The target is a carrier domain-containing protein from Streptomyces sp. ERV7.

Target sequence: MLTPTEASLAVIWTSVLGTPVESPDTDFFDSGGDSFLATKVVVTVRQQWRIEVAVDLLLENTTLRELAWQIDEFTSSEPVE

Starting minibinder sequence: RRRRLRRRLRLVRRLRRSRNPAVREGLRRISNATLSLAQEVVNENAANAGDPEVRRRANRQIERILAGYSAAIEALGEAAAPYLQ

Predicted starting complex, target first:
Amino acid sequence: MLTPTEASLAVIWTSVLGTPVESPDTDFFDSGGDSFLATKVVVTVRQQWRIEVAVDLLLENTTLRELAWQIDEFTSSEPVE
Amino acid sequence: RRRRLRRRLRLVRRLRRSRNPAVREGLRRISNATLSLAQEVVNENAANAGDPEVRRRANRQIERILAGYSAAIEALGEAAAPYLQ
Repeated sequence: MLTPTEASLAVIWTSVLGTPVESPDTDFFDSGGDSFLATKVVVTVRQQWRIEVAVDLLLENTTLRELAWQIDEFTSSEPVE
Repeated sequence: RRRRLRRRLRLVRRLRRSRNPAVREGLRRISNATLSLAQEVVNENAANAGDPEVRRRANRQIERILAGYSAAIEALGEAAAPYLQ
């Protein structure tokens, strides 16, 4: 039941956290995340979706669902090429 | 314990949506510089990040960088306030 963005983000979180991430309600910081790992996530998110977000986005949107929604908002507001 | 970031995220959203290109450029520059500094901390400590002391120190450095980001965002918001209405 993951959206496409949630599914892609779950792969990133699984790699960074070292544990499977399968629920949109998974909280990054409750799952062993910290600022160090959050930086790795945000670097990957910026590269994969080509958006210029800061680490702050993950710090305020700590569940998979919330962060994926923010990524979608950023990409849906981009100019269509 | 919980950081209160909601007010800052609302400000960032308004800055991102500004029709003034200089405001959007300022936001982009702050965001890019902040991440670059945080990434450097990650890169410098990557080999030793399994050590809890190293990880804790790296996290403190990143949190200081994020405090600088917060201050820069507030400053941009203040300078841009006439253009956000």

Every structure and outcome here is computed, and nothing has been measured in the lab.

The first candidate carries L35V and L66I, and its predicted binding surpasses that of the starting design. In binder helix 2, the shorter valine gives up the target's V42 and V43, keeps R46 and picks up A54. In helix 3, the isoleucine holds the target's V55 and adds L59. Binder R6 loses a backbone hydrogen bond to target E60. The β-branched side chains may fit this surface better, though neither is tested alone. This becomes the working design.

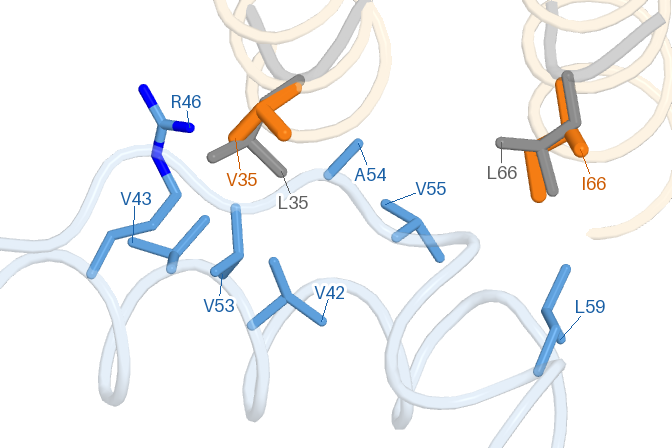
L35V and L66I near target V42, V43, R46, A54, V55 and L59, with old side chains gray, new ones orange and target residues blue. Only one of the repeated predictions is pictured each time, with dashes for its possible hydrogen bonds; a bond that most other predictions lack is treated as absent in the text.

With L9F, R17Y and Q39M, the binder is predicted to hold the target about as tightly as the working design does. The phenylalanine in helix 1 extends from target E60 to L57 and Q70, the tyrosine trades a salt bridge with E73 for a hydrogen bond to S77, and the methionine touches T39 as well as V43. The broader contact brings no net benefit, and the mutations are left behind.

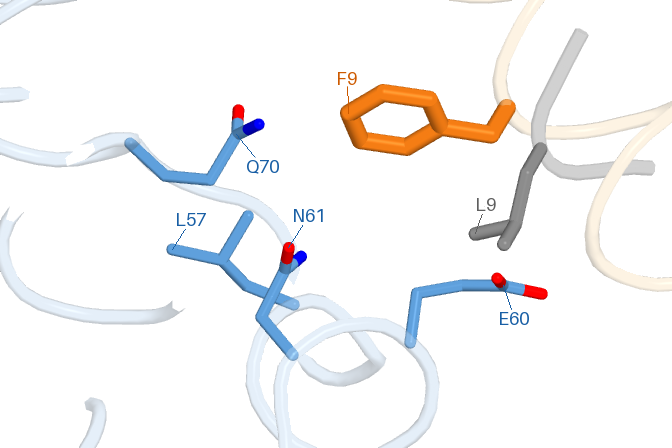
L9F beside target L57, E60, N61 and Q70.

Under E63N and I66F, the modelled interface becomes neither stronger nor weaker. Asparagine preserves the glutamate's hydrogen bond to target S35, so that bond seems not to need a charge. The phenylalanine stays on target V55 but loses L59. The working design stands.

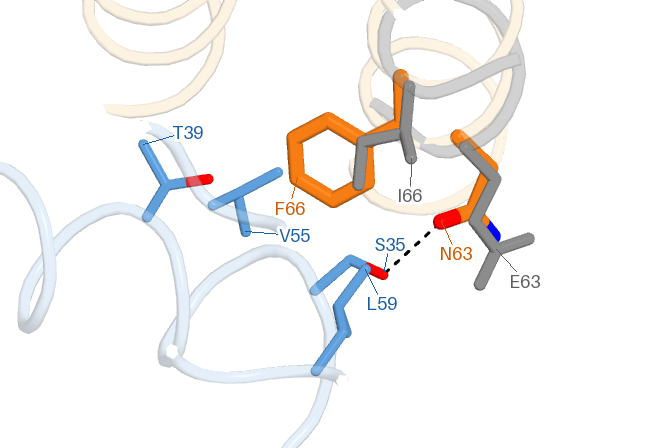
E63N and I66F with target S35, T39, V55 and L59.

For I62R with Y69F, the prediction is a large drop in binding. The variant cannot be placed reliably on the target, so only the old contacts can guide us: in helix 3, I62 lies against target S35 and F36, and Y69 against A54 and D56. A long, charged arginine plausibly suits the first site poorly, but the tyrosine's lost hydroxyl may also count. Both are rejected.

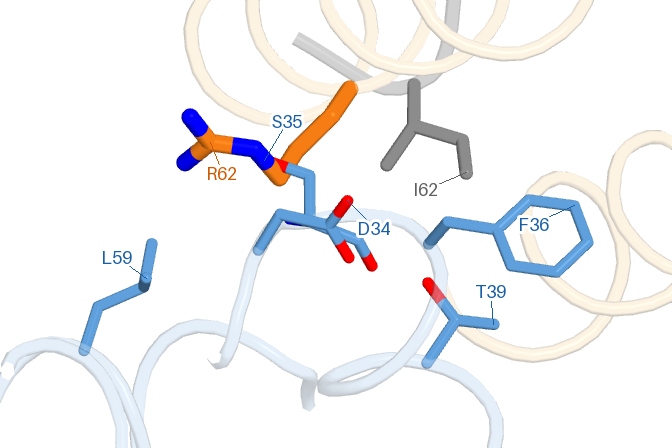
I62R, laid onto the earlier design's pose, near target D34, S35, F36 and T39.

Q85P leaves the binder an equivalent predicted partner for the target. Neither glutamine nor proline at the C-terminus makes lasting contact, and although binder L5 gains a contact with target L59 elsewhere, the mutation is not kept.

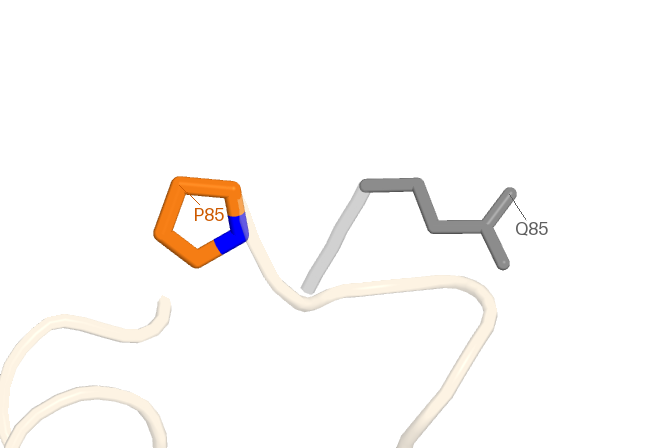
Q85P, with the old binder laid onto the new pose and no target residue near enough to draw.

Predicted binding by the R55K and A58E variant falls far behind that of the working design, and no dependable binding arrangement emerges. Beforehand, binder R55 forms a salt bridge with target D34, and both it and A58 rest against F36. Lysine keeps the charge but lacks the flat guanidinium group, while glutamate puts bulk and negative charge beside an aromatic ring and near an aspartate. Either could be responsible, and both are discarded.

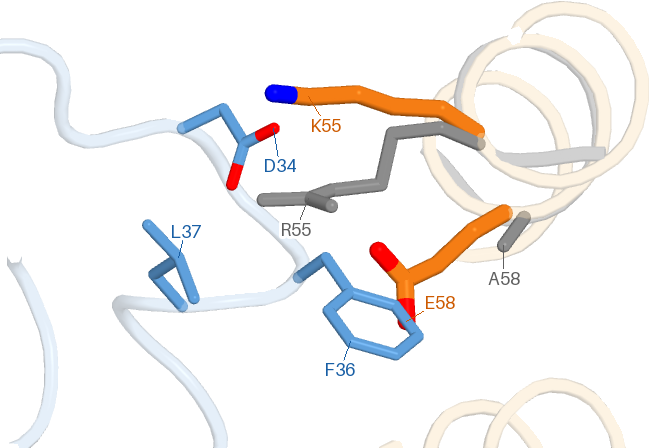
R55K and A58E, laid onto the earlier design's pose, near target D34, F36 and L37.

With S31T alone, the binder is expected to grip the target more tightly. The serine in helix 2 only grazes target R46, E52 and A54, whereas threonine settles against V53 and A54, its extra methyl probably filling a small hydrophobic gap. Binder R13 also gains a hydrogen bond to target Q70. S31T joins the working design.

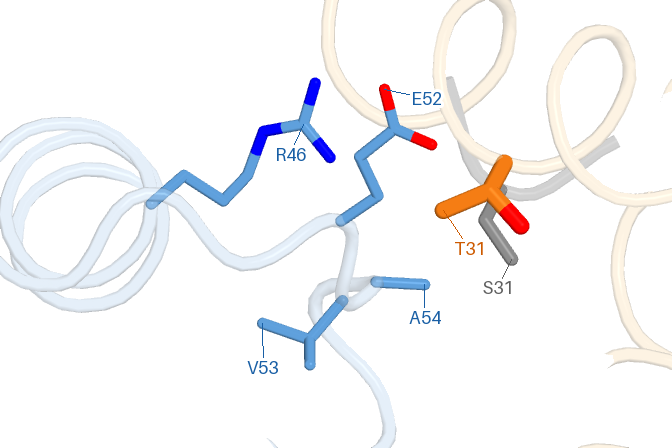
S31T among target R46, E52, V53 and A54.

Under L5I, the computed interface is about as strong as before. Leucine in helix 1 touches target L59 and E60, and isoleucine keeps only E60, apparently at little cost. The working design is unchanged.

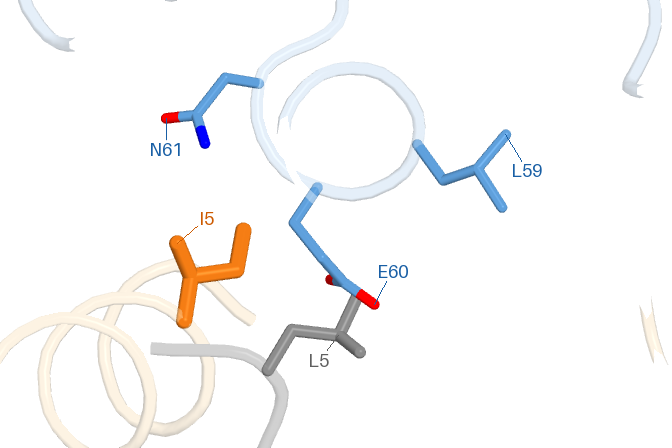
L5I next to target L59, E60 and N61.

For R24W with I62Q, predicted binding decreases sharply. The tryptophan in helix 2 abandons the arginine's contacts with target V80, including a backbone hydrogen bond. The glutamine keeps target S35 and hydrogen-bonds to T39, but leaves F36. Binder T31, E63 and I66 lose contacts too. Both polar replacements of I62 come in much poorer candidates, which suggests a need for a hydrophobic side chain, though each has a companion mutation. This pair is dropped.

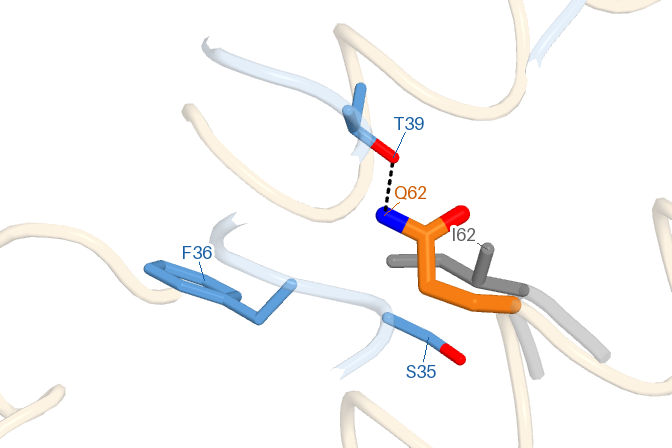
I62Q beside target S35, F36 and T39.

Relative to the working design, N59D and Y69F make a poorer predicted binder. Binder N59 hydrogen-bonds to target D34 and to the backbone of S35 and F36. Aspartate keeps the backbone bonds but sets a negative charge against D34, while F69 retains the tyrosine's contacts with A54 and D56. Binder R24 and E63 also lose contacts. Charge repulsion is the likeliest explanation, and neither mutation is adopted.

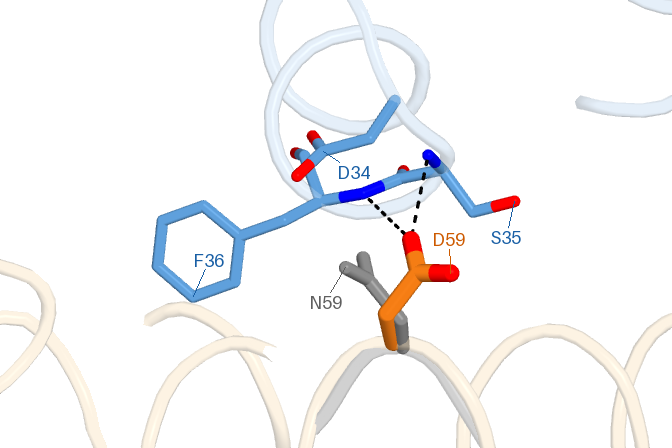
N59D with target D34, S35 and F36.

Modelled binding by the R17I and E63D variant resembles that of the working design. Binder R17 here only skims target S77 and V80, so little is lost when isoleucine makes no steady contact, and the shorter aspartate still hydrogen-bonds to target S35. These are not carried forward.

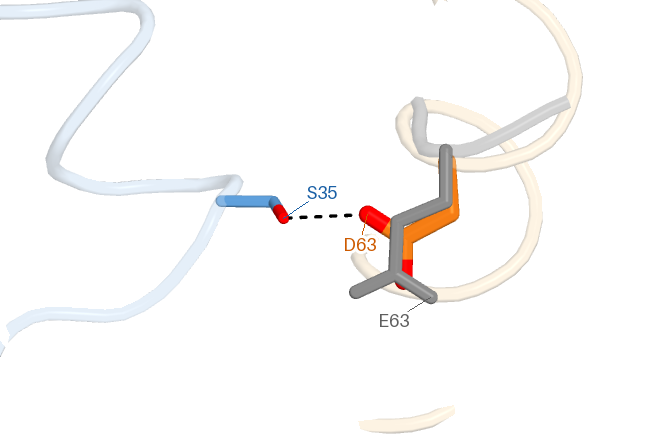
E63D beside target S35.

With L5I, R8T and E63L together, the binder is predicted to hold the target more tightly. I5 now lies against target D56 and L59, and position 8 only brushes D56 before and after. L63 gives up the hydrogen bond to target S35 for glancing contact with S35 and L59. Elsewhere, binder R2 gains a salt bridge to target E60, V12 meets F74, and N59 closes on S35. L5I alone made no difference, so the gain may come from the other mutations or from a resettling of the helices. All three enter the working design.

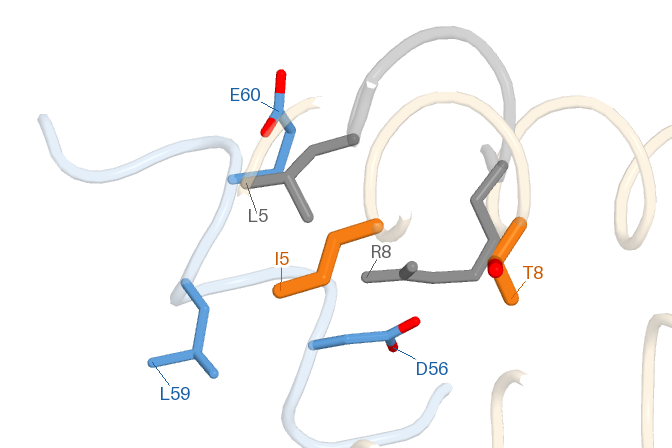
L5I and R8T near target D56, L59 and E60.

Under L9S, R28N and Y69F, the predicted interface weakens. Serine hydrogen-bonds to target E60 but loses the leucine's hydrophobic contact with L57, and binder R2 and R6 lose their salt bridges to E60. Asparagine in helix 2 cannot replace the arginine's salt bridge to target E52. F69 keeps A54 and D56 and adds V55. The lost charge pairs could explain the result, although Y69F also features in the other poorer candidates noted above and is never isolated. None is kept.

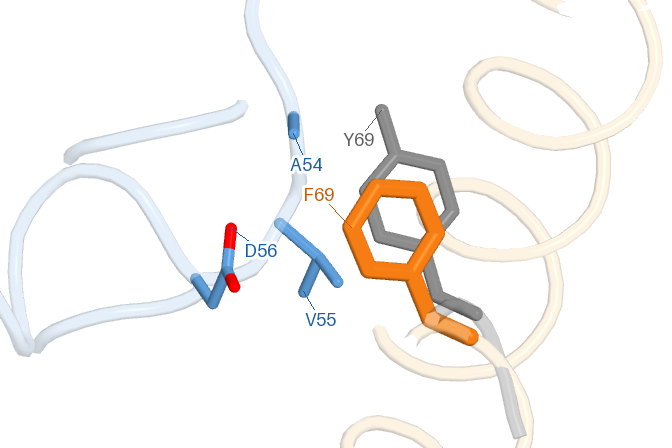
Y69F against target A54, V55 and D56.

For V42W, the computed change is a decrease in binding. The binder's valine in helix 2 nestles among target F36, T39 and K40, and tryptophan loses T39. Binder N45 and R55 gain contacts nearby, but farther off V12 leaves target F74 and R28 loses its salt bridge to E52. The indole is probably too large and shifts the binder, so valine stays.

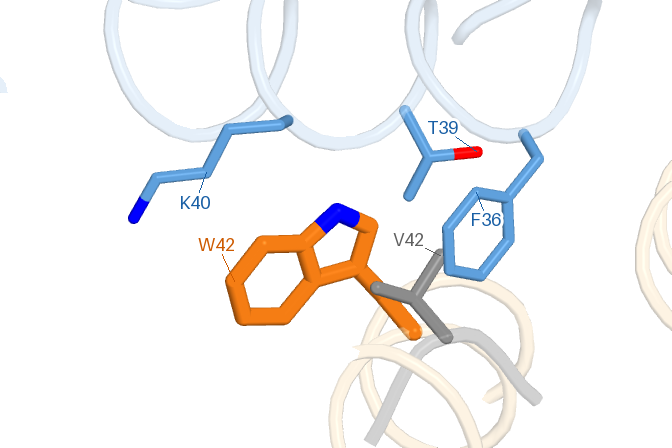
V42W with target F36, T39 and K40.

I5L, V35L and Q39L make the binder a poorer predicted partner than the working design. L5 keeps target L59 but loses D56, L35 returns to target V42 and V43 at the expense of A54, and L39 touches V43 just as glutamine does. The salt bridge from binder R28 to target E52 disappears again. This fits a preference for valine at binder position 35 without proving it, and the mutations are set aside.

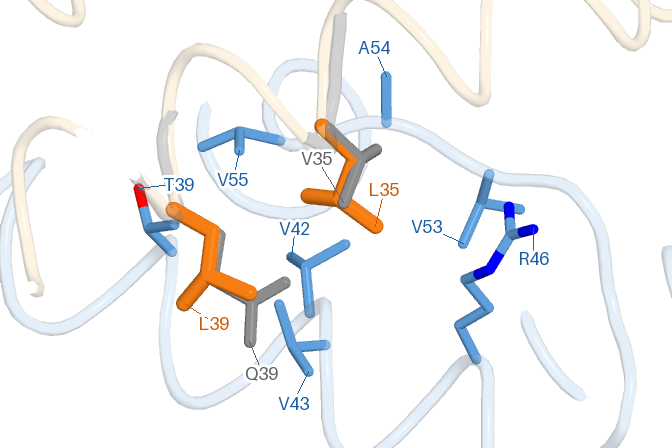
V35L and Q39L near target T39, V42, V43, R46 and A54.

Predicted binding by the R13E, R19D and L63R variant is close to that of the working design. E13 forfeits the arginine's hydrogen bond to target Q70 and its contact with F74, loop position 19 stays clear of the target, and R63 merely grazes S35. Binder V12, V35 and N59 lose contacts as well, and the contacts do not explain why this costs so little. The working design remains.

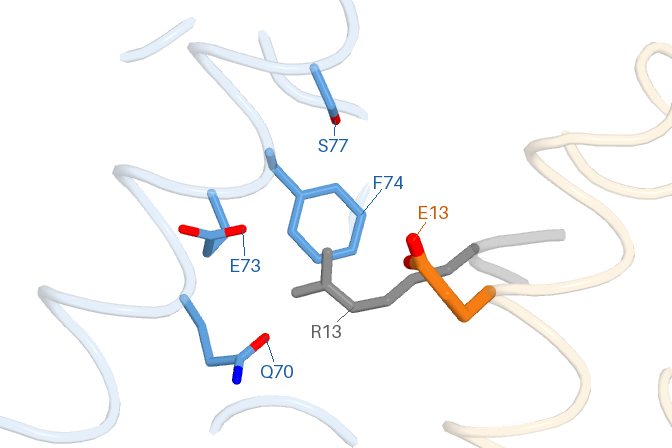
R13E near target Q70, E73, F74 and S77.

With L9I, R16I and V42S, the binder is expected to hold the target far more loosely. I9 keeps target L57 and E60 and adds F74. I16 stays on F74 but loses the arginine's hydrogen bonds to S77. S42 retains only target F36, losing T39 and K40, and binder R28 no longer forms its salt bridge with E52. The changes at 16 and 42 look the most damaging, though their effects cannot be separated. All three are rejected.

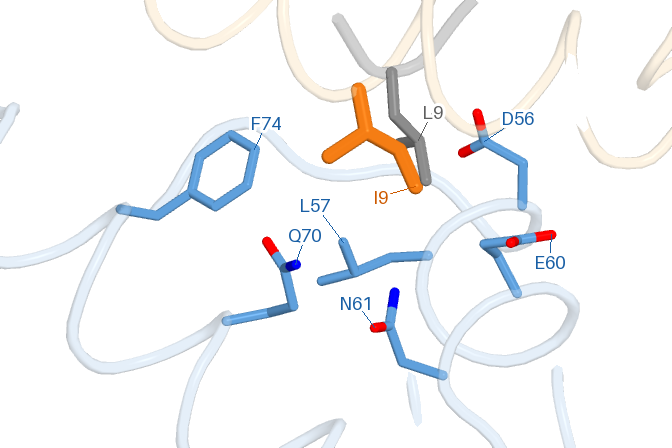
L9I among target L57, E60, Q70 and F74.

The best design overall therefore carries L5I, R8T, S31T, L35V, E63L and L66I. Its interface is confidently predicted, and its computed binding is far better than that of the start.

Final sequence: RRRRIRRTLRLVRRLRRSRNPAVREGLRRITNATVSLAQEVVNENAANAGDPEVRRRANRQILRIIAGYSAAIEALGEAAAPYLQ

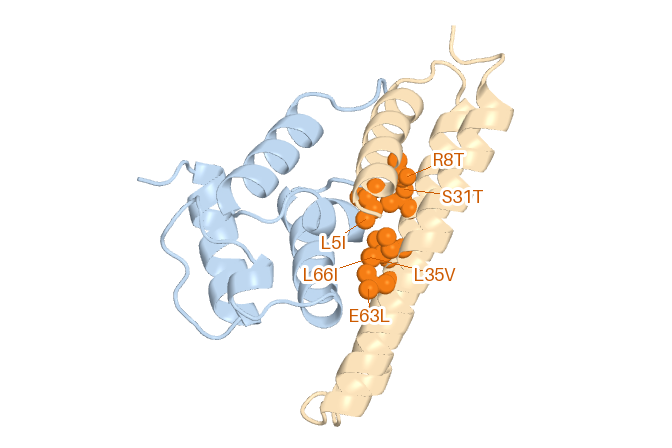
The final complex, with the target pale blue, the binder pale orange and the side chains that differ from the start as orange spheres.

The predictions favor a binder that surrounds target F36 with compact hydrophobic side chains, V42, A58 and I62, while binder R55 and a neutral N59 engage target D34 and the adjoining backbone. Along target V53, A54, V55 and L59, they favor β-branched residues at binder positions 31, 35 and 66, with Y69 alongside. Threonine at 31 is the one gain traced to a single mutation.

Around that core, the favored design pairs binder R28 with target E52, R2 and R6 with E60, and R16 with S77, and keeps a hydrophobic residue at 9 against target L57. Binder positions 17, 19, 63 and 85 appear tolerant. The predictions argue against tryptophan at binder 42 and, less certainly because the mutations came in groups, against serine there, polar residues at 62, and acids at 58 or 59 near target D34.